# Changing a nanobody at the surface of a sulfurtransferase

Near the start of its chain, 3-mercaptopyruvate sulfurtransferase from Enterobacterales has a short helix that mixes hydrophobic and acidic side chains. Beside it runs a loop carrying a histidine, an isoleucine and a proline. This is the surface covered by the 116-residue nanobody followed here. All structures and shifts in binding come from a computer model that judges predicted interfaces, and none was measured.

Target sequence: MSTTWFVGADWLAEHIDDPEIQIIDARMASPGQEDRNVAQEYLNGHIPGAVFFDIEALSDHTSPLPHMLPRPETFAVAMRELGVNQDKHLIVYDEGNLFSAPRAWWMLRTFGVEKVSILGVDLQAGSAMICC

Starting nanobody: QVQLQESGGGLVQPGGSLRLSCAASGDTSTLQRMGWYRQSPGKQRELVATITRSGTTKHVYSVKGRFTISRENAKNAWYLQMNSLKPEDTGVYYCHALTRALRDSWGQGTQVTVSS

Computed backbone of the complex, before any changes:
């Protein structure tokens, strides 16, 4: 069975306690939002069971290239400490603007996670579920 | 926000029964998944049973056949009927609700003690 790129909120609510699913909070401050503390926002509230995937902490900023990936060994240690299992279906979300969830999705796939989906939002203008 | 209040806990002998109730107030029109968790002494809080907005129920193996979750739509309430209680069922039972926005709320907990 192929993994879809997006899953809906209703689907996730139905499956939220499925042991084969892990939820990844990949919220990240956008440019112009430098006063946000997203780690504190995670502590104040997140989707139940979600672990915080700190893109900034997992990135190398010493290069002119955007957000360089860590060494594979470093990434593997970080994922183990978070309890992330590459054999499960990972669901990545941000605040619904798709600013950071696709980056986290790409990082996870680059390091070998096969089943990764982004939580989409089927709402009015400003958010949309992207199908297929 | 949704606020949850449990009732129905207490002390019961092994083999006895209890019925827990959870009453929801606030913005209850968004409830998607309602449930019961429990925390036994020295252990992590664990799922016991869930019921969805559509009526689909799930129970963990350790309580299957003994506990039954149900929902009363008109009253924004759900229940846990606990039969054939065992000492290992002792713990604090929490009702839990998840909204369509994937945010949860927890009750304060009600103590269930099963002892001879």
């Amino acid at each position: 069975m192929s993994t879809t790129w997006f899953v809906g909120a209703d689907w996730l609510a139905e499956h939220i306690d499925d042991p084969e699913i892990q939820i990844i909070d990949a919220r990240m401050a956008s440019p112009g939002q430098e006063d946000r503390n997203v780690a504190q926002e995670y502590l104040n509230g997140h989707i139940p069971g979600a672990v915080f995937f700190d893109i900034e902490a997992l990135s190398d900023h010493t290069s002119p290239l955007p957000h360089m990936l860590p060494r594979p060994e470093t990434f593997a240690v970080a994922m183990r400490e978070l309890g992330v299992n590459q054999d499960k279906h990972l669901i990545v979300y941000d605040e619904g603007n798709l600013f950071s969830a696709p980056r986290a999705w790409w990082m996870l796939r680059t390091f070998g996670v096969e089943k990764v989906s982004i939580l989409g939002v089927d709402l009015q203008a400003g958010s949309a579920m992207i199908c297929c | 926000q949704v606020q949850l209040q449990e009732s129905g806990g207490g002390l019961v002998q092994p083999g006895g029964s209890l019925r827990l109730s959870c009453a929801a107030s606030g913005d209850t029109s968004t409830l998607q998944r309602m449930g019961w968790y429990r925390q036994s002494p020295g252990k992590q809080r664990e799922l016991v049973a869930t019921i969805t907005r559509s009526g689909t129920t799930k129970h963990v193996y350790s309580v299957k056949g003994r506990f039954t979750i149900s929902r009363e739509n008109a009253k924004n309430a759900w229940y846990l009927q606990m039969n054939s209680l065992k000492p290992e069922d002792t713990g604090v039972y929490y009702c839990h609700a998840l909204t369509r926005a994937l945010r949860d709320s927890w009750g304060q907990g009600t103590q269930v003690t099963v002892s001879s």

Residues are numbered sequentially along each chain, without an antibody numbering scheme. Each mutant was made from, and compared with, the best design up to that point, called the working design.

## Arg100Pro

Arg100Pro, in CDR3, gave a predicted gain. The arginine had formed a salt bridge with the target's Asp10, whereas proline only grazed Ala9. Meanwhile, the nanobody's Gln32 picked up contacts with both target residues, including a hydrogen bond to Asp10, although its Arg33 lost the target's Ile16 and its Leu102 lost Leu119. Proline restricts the backbone, so it may have held CDR3 in a useful shape. This mutant became the working design.

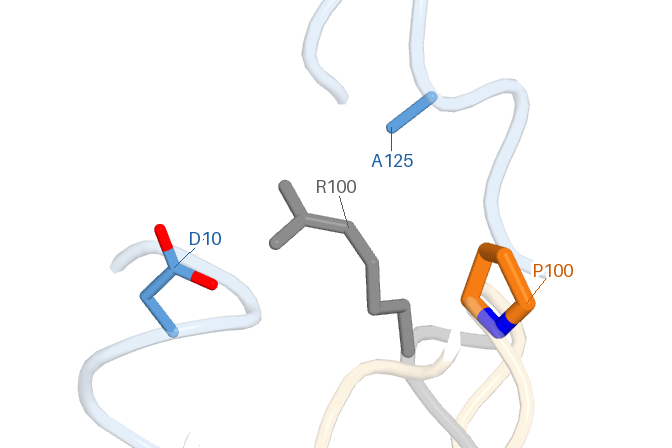
Arg100Pro near the target's Asp10 and Ala125, with the old side chain in gray, the new one in orange and target residues in blue. Only one of the repeated predictions is pictured each time, with dashes for its possible hydrogen bonds; the text follows the consensus of the predictions, so the two can differ.

## Pro100Ser

With Pro100Ser, computed binding went down. Serine brushed the target's Ala9 and Ala128, and the nanobody's Leu102 regained Leu119. However, Gln32, Arg53 and Thr56 of the nanobody lost contacts with the target's Ala9, Asp10 and Glu14, respectively. A more flexible CDR3 may have unsettled the other loops, and proline stayed.

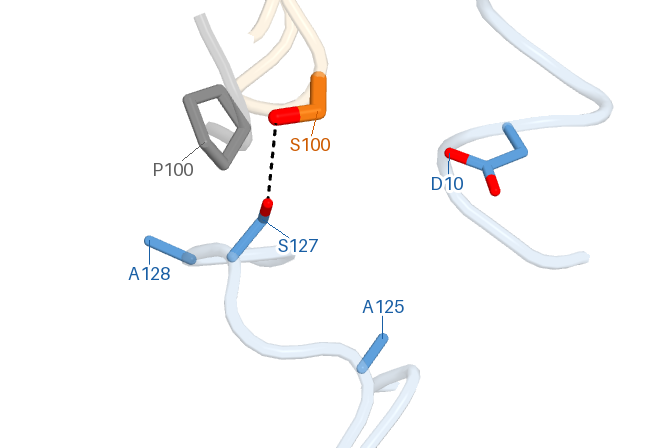
Pro100Ser with the target's Asp10, Ala125, Ser127 and Ala128.

## Pro100Asp/Arg103Glu

Pro100Asp/Arg103Glu was computed to be strongly unfavorable. In CDR3, Arg103 had rested against the target's His46, close to the like charge of Arg27. Reversing that charge might seem helpful, but the model could not place this mutant reliably. Two new acids may suit an acidic site poorly, though their effects could not be separated.

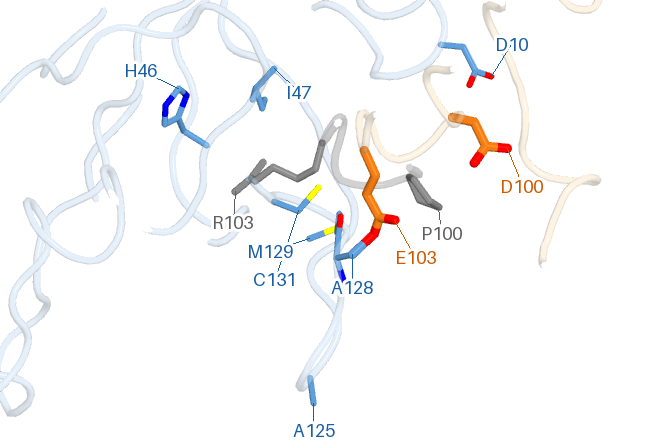
Pro100Asp/Arg103Glu with target residues including Asp10, His46 and Ile47.

## Ser54Arg/Pro100Tyr

Predicted affinity was lower for Ser54Arg/Pro100Tyr. In CDR2, arginine replaced a serine that had no consistent contact and formed a salt bridge with the target's Asp10, while the tyrosine leaned on Ala9. Yet the nanobody's Gln32 no longer nestled against the target's Ala9, Asp10 and Ala13, a cost that may have outweighed the new contacts.

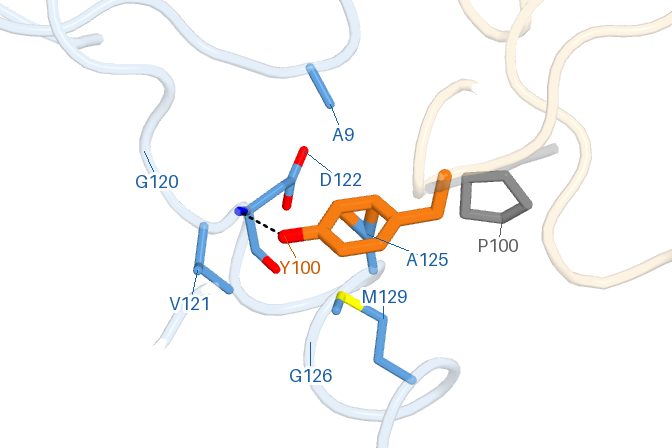
The Pro100Tyr change with target residues including Ala9, Val121 and Met129.

## Ala101Arg

Ala101Arg left computed binding about level. The CDR3 alanine had skimmed the target's Ile47, and arginine added only a light touch on Cys132. The nanobody's Gln32 lost its contacts with the target's Asp10 and Ala13, at no apparent net cost. The change was not kept.

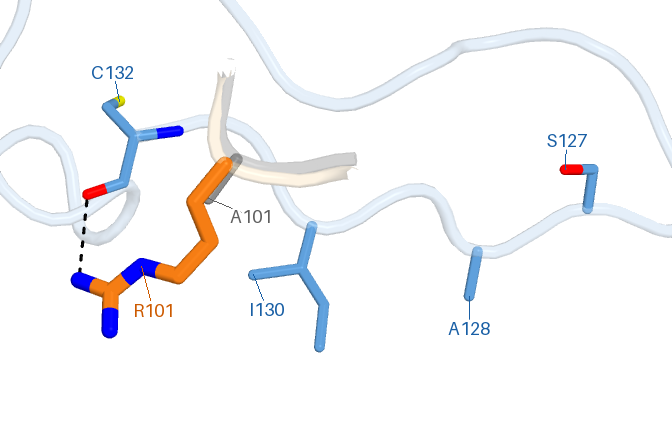
Ala101Arg with the target's Ser127, Ala128, Ile130 and Cys132.

## Leu102Gly

Leu102Gly brought a large predicted loss. This CDR3 leucine had sat among the target's Leu12, Ala13 and Ile47, between helix and loop. Glycine has no side chain to cover that hydrophobic patch and also loosens the backbone, which may explain why no dependable binding position emerged.

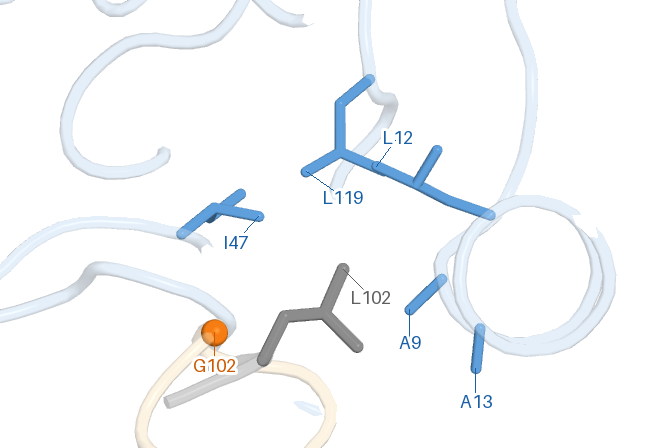
Leu102Gly laid onto the working design's pose, with the target's Ala9, Leu12, Ala13, Ile47 and Leu119.

## Thr52Asp

Computed binding fell sharply with Thr52Asp. The CDR2 threonine had lain against the target's Glu14, and the mutant's placement was uncertain. Repulsion between aspartate and that glutamate is a plausible cause.

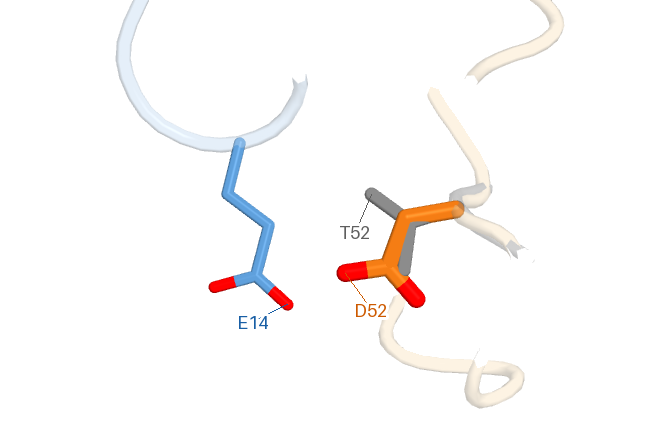
Thr52Asp laid onto the working design's pose, beside the target's Glu14.

## Arg103Thr

Arg103Thr made predicted affinity much lower. It removed the positive charge near the target's Arg27, but also the side chain that met His46, and the model settled on no convincing complex. Arginine's reach and flat guanidinium group may have been worth more than any repulsion cost.

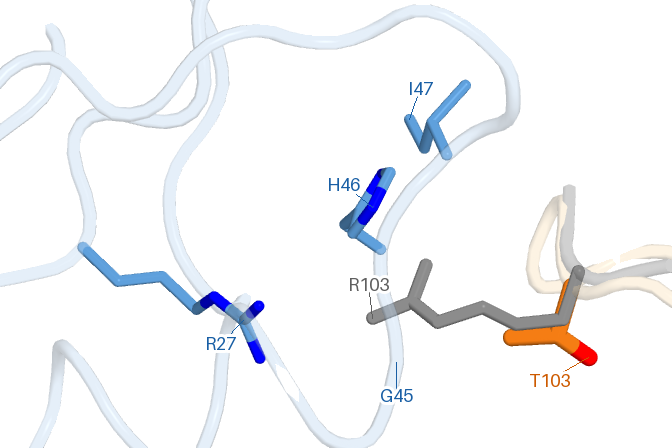
Arg103Thr with the target's Arg27, Gly45, His46 and Ile47.

## Gln32Ala

Gln32Ala was computed to be favorable. The CDR1 glutamine had touched the target's Ala9, Asp10 and Ala13 and hydrogen-bonded to Asp10, while alanine only brushed the last two. These contacts do not explain the result, though a small side chain may fit more easily against the helix. The working design now carried Ala32 and Pro100.

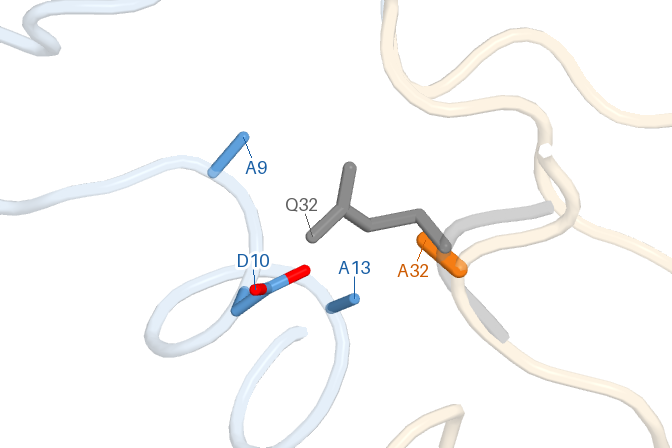
Gln32Ala with the target's Ala9, Asp10 and Ala13.

## Ala101Val

Ala101Val made little difference to predicted affinity. Valine traded alanine's faint contact with the target's Ile47 for a firmer one with Met129. Together with the arginine result, this suggested a tolerant position, and alanine remained.

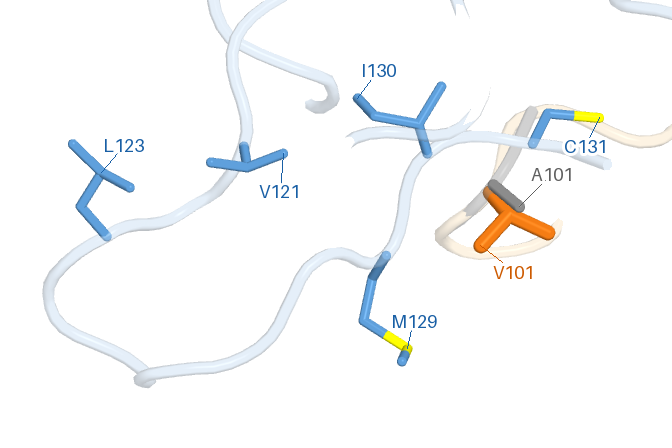
Ala101Val with target residues including Val121, Leu123 and Met129.

## Arg103Gln

A large predicted loss followed Arg103Gln. Glutamine is neutral and longer than threonine, but it only skimmed the target's His46 and Ile47, where arginine had pressed against the histidine. Avoiding the like charge of the target's Arg27 apparently did not make up for that.

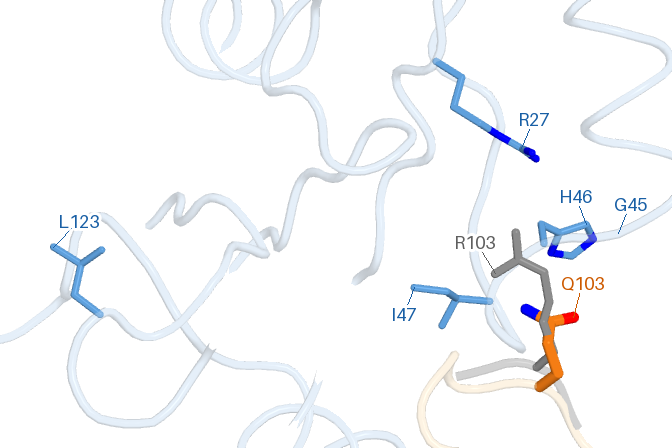
Arg103Gln with the target's Arg27, Gly45, His46, Ile47 and Leu123.

## Arg103Lys

Arg103Lys, too, sent computed binding far down. Lysine preserved the charge and much of the length, yet the mutant could not be positioned with confidence. This points to the guanidinium group itself, which may lie against the target's His46 in a way that an amine cannot.

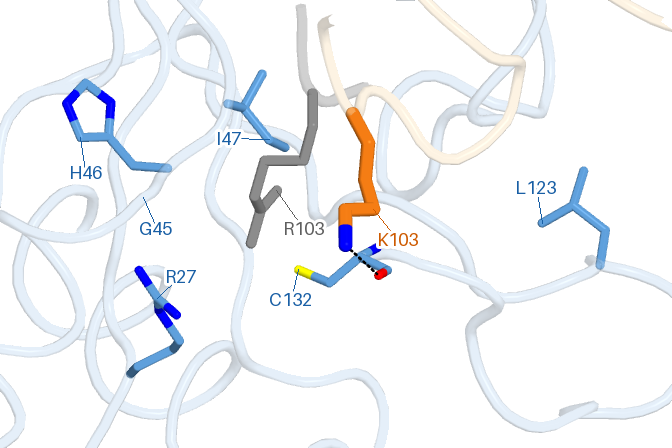
Arg103Lys with target residues including Arg27, His46 and Ile47.

## Lys58Asn/Pro100Trp

For Lys58Asn/Pro100Trp, predicted affinity was far lower. Lys58 in CDR2 had hydrogen-bonded to the backbone of the target's Glu14. The mutant bound differently in the model, with asparagine grazing the target's Glu34 and tryptophan on another patch that included Leu58, Val77 and Ala78. Either change could have displaced the nanobody.

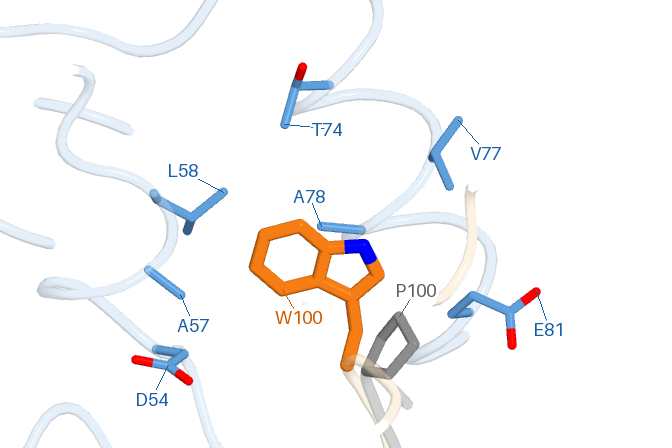
Pro100Trp with the earlier nanobody laid onto the new pose, among target residues including Leu58, Val77 and Ala78.

## Leu98Ile

Leu98Ile was computed to be highly unfavorable. The CDR3 leucine had spanned the target's Ala13, Ile16 and Pro48, and its isomer yielded no trustworthy complex. Isoleucine is similarly hydrophobic but branches closer to the backbone, so shape probably mattered here.

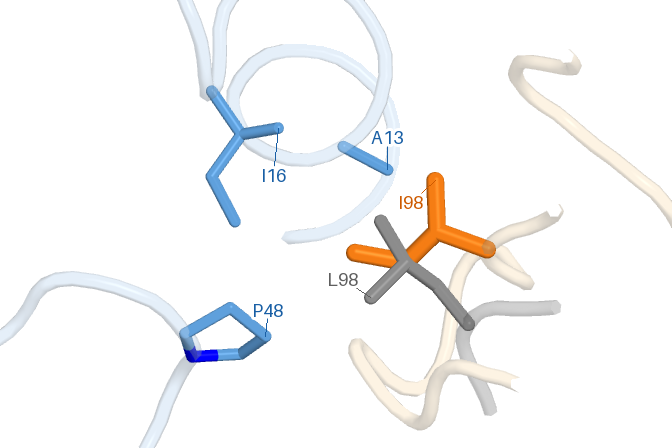
Leu98Ile with the target's Ala13, Ile16 and Pro48.

## Arg33Phe

Arg33Phe produced a steep predicted loss. The CDR1 arginine had lain over the target's Ala13 and formed a salt bridge with Asp17. Phenylalanine cannot pair with an acid, which may be why the model was unsure where this mutant belonged.

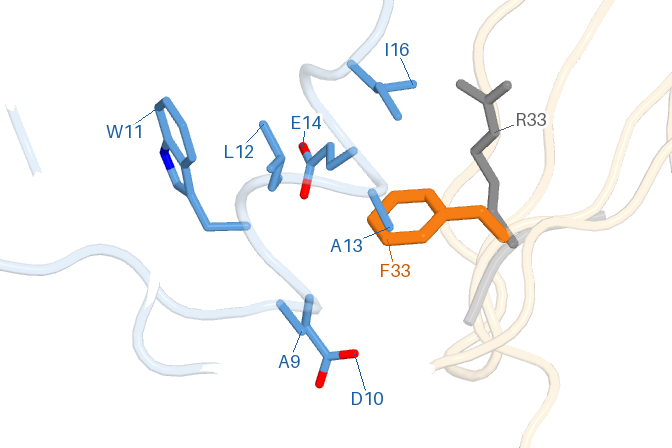
Arg33Phe laid onto the working design's pose, with target residues including Ala13, Glu14 and Ile16.

## Thr56Arg

With Thr56Arg, computed binding went down a long way. The CDR2 threonine had only lightly touched the target's Glu14, whereas arginine formed a salt bridge with it. That contact does not account for the outcome, and shows that a new charge pair need not improve a prediction.

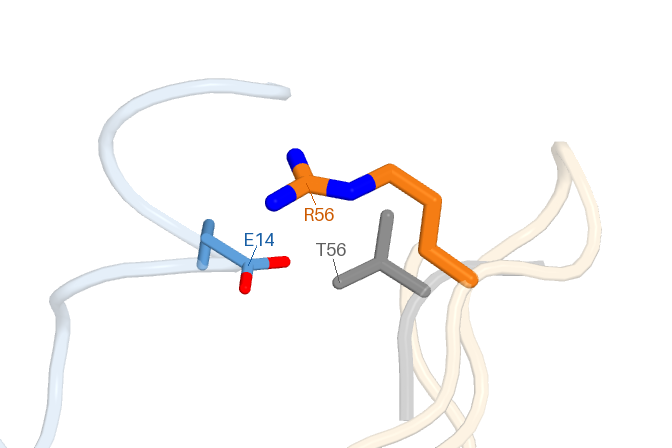
Thr56Arg beside the target's Glu14.

## Pro100Ala/Leu102Phe

Pro100Ala/Leu102Phe led to much lower predicted affinity. Alanine brushed the target's Ala9 and Asp10, while phenylalanine kept leucine's partners and added Ile16 and Leu119. However, the nanobody's Leu98 lost the target's Pro48, and its Arg103 left His46 and Arg27. The larger ring, the missing proline or both may have pulled CDR3 from the target's loop.

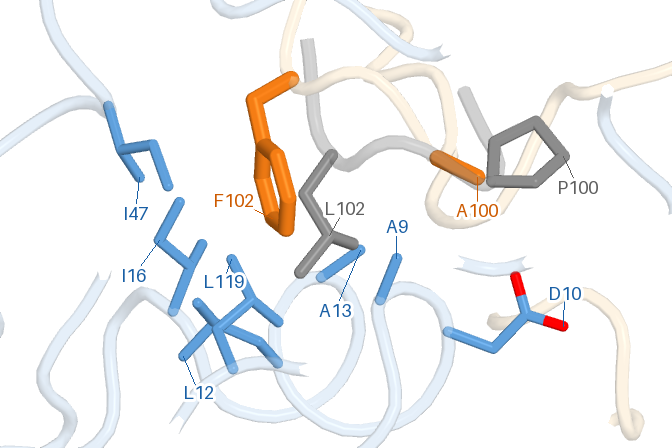
Pro100Ala/Leu102Phe with target residues including Ala9, Leu12, Ile16, Ile47 and Leu119.

## Thr99Asn/Asp104Glu

Thr99Asn/Asp104Glu raised predicted affinity. Neither threonine nor asparagine at CDR3 position 99 made a lasting target contact, and glutamate at 104 met the target's Pro48 as aspartate had. The contacts offer no explanation, and neither change was tested alone. Both were kept.

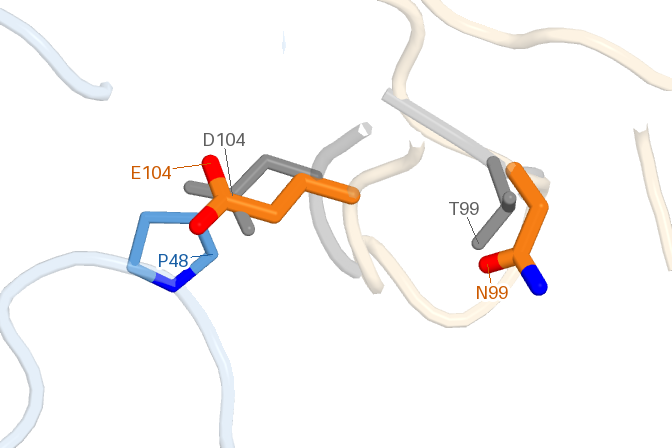
Thr99Asn/Asp104Glu with the target's Pro48.

## What this target wants from a binder

The best design was Gln32Ala/Thr99Asn/Arg100Pro/Asp104Glu. It showed a large predicted gain over the start, with moderate confidence in its modelled interface.

Final nanobody: QVQLQESGGGLVQPGGSLRLSCAASGDTSTLARMGWYRQSPGKQRELVATITRSGTTKHVYSVKGRFTISRENAKNAWYLQMNSLKPEDTGVYYCHALNPALRESWGQGTQVTVSS

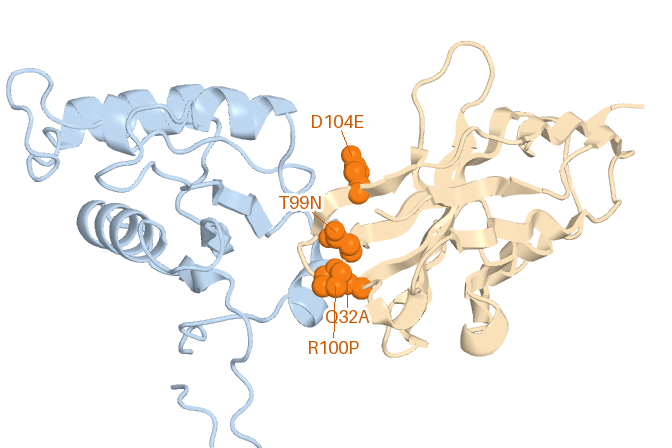
The final complex, with the target in pale blue, the nanobody in pale orange and the changed side chains as orange spheres.

The predictions favor a hydrophobic center supplied by CDR3: Leu98 against the target's Ala13, Ile16 and Pro48, and Leu102 against its Ala9, Leu12, Ala13 and Ile47. Next to these, they favor arginine specifically at nanobody position 103, against the target's His46, despite the nearby Arg27.

Along the acidic helix, the favored arrangement pairs the nanobody's Arg33 with the target's Asp17 and keeps small, neutral threonines at 52 and 56 beside Glu14. The final model also has the nanobody's Arg53 paired with the target's Asp10 and its Lys58 bonded to the Glu14 backbone, though neither was changed alone. Elsewhere in the nanobody, the predictions prefer alanine at 32, proline at 100 and the Asn99/Glu104 combination, while position 101 appears tolerant.

The predictions argue against removing or reshaping the central leucines, replacing Arg33 or Arg103, and putting an acid at 52 or an arginine at 56. They also caution against chasing extra contacts, since added salt bridges and larger rings repeatedly accompanied lower computed binding.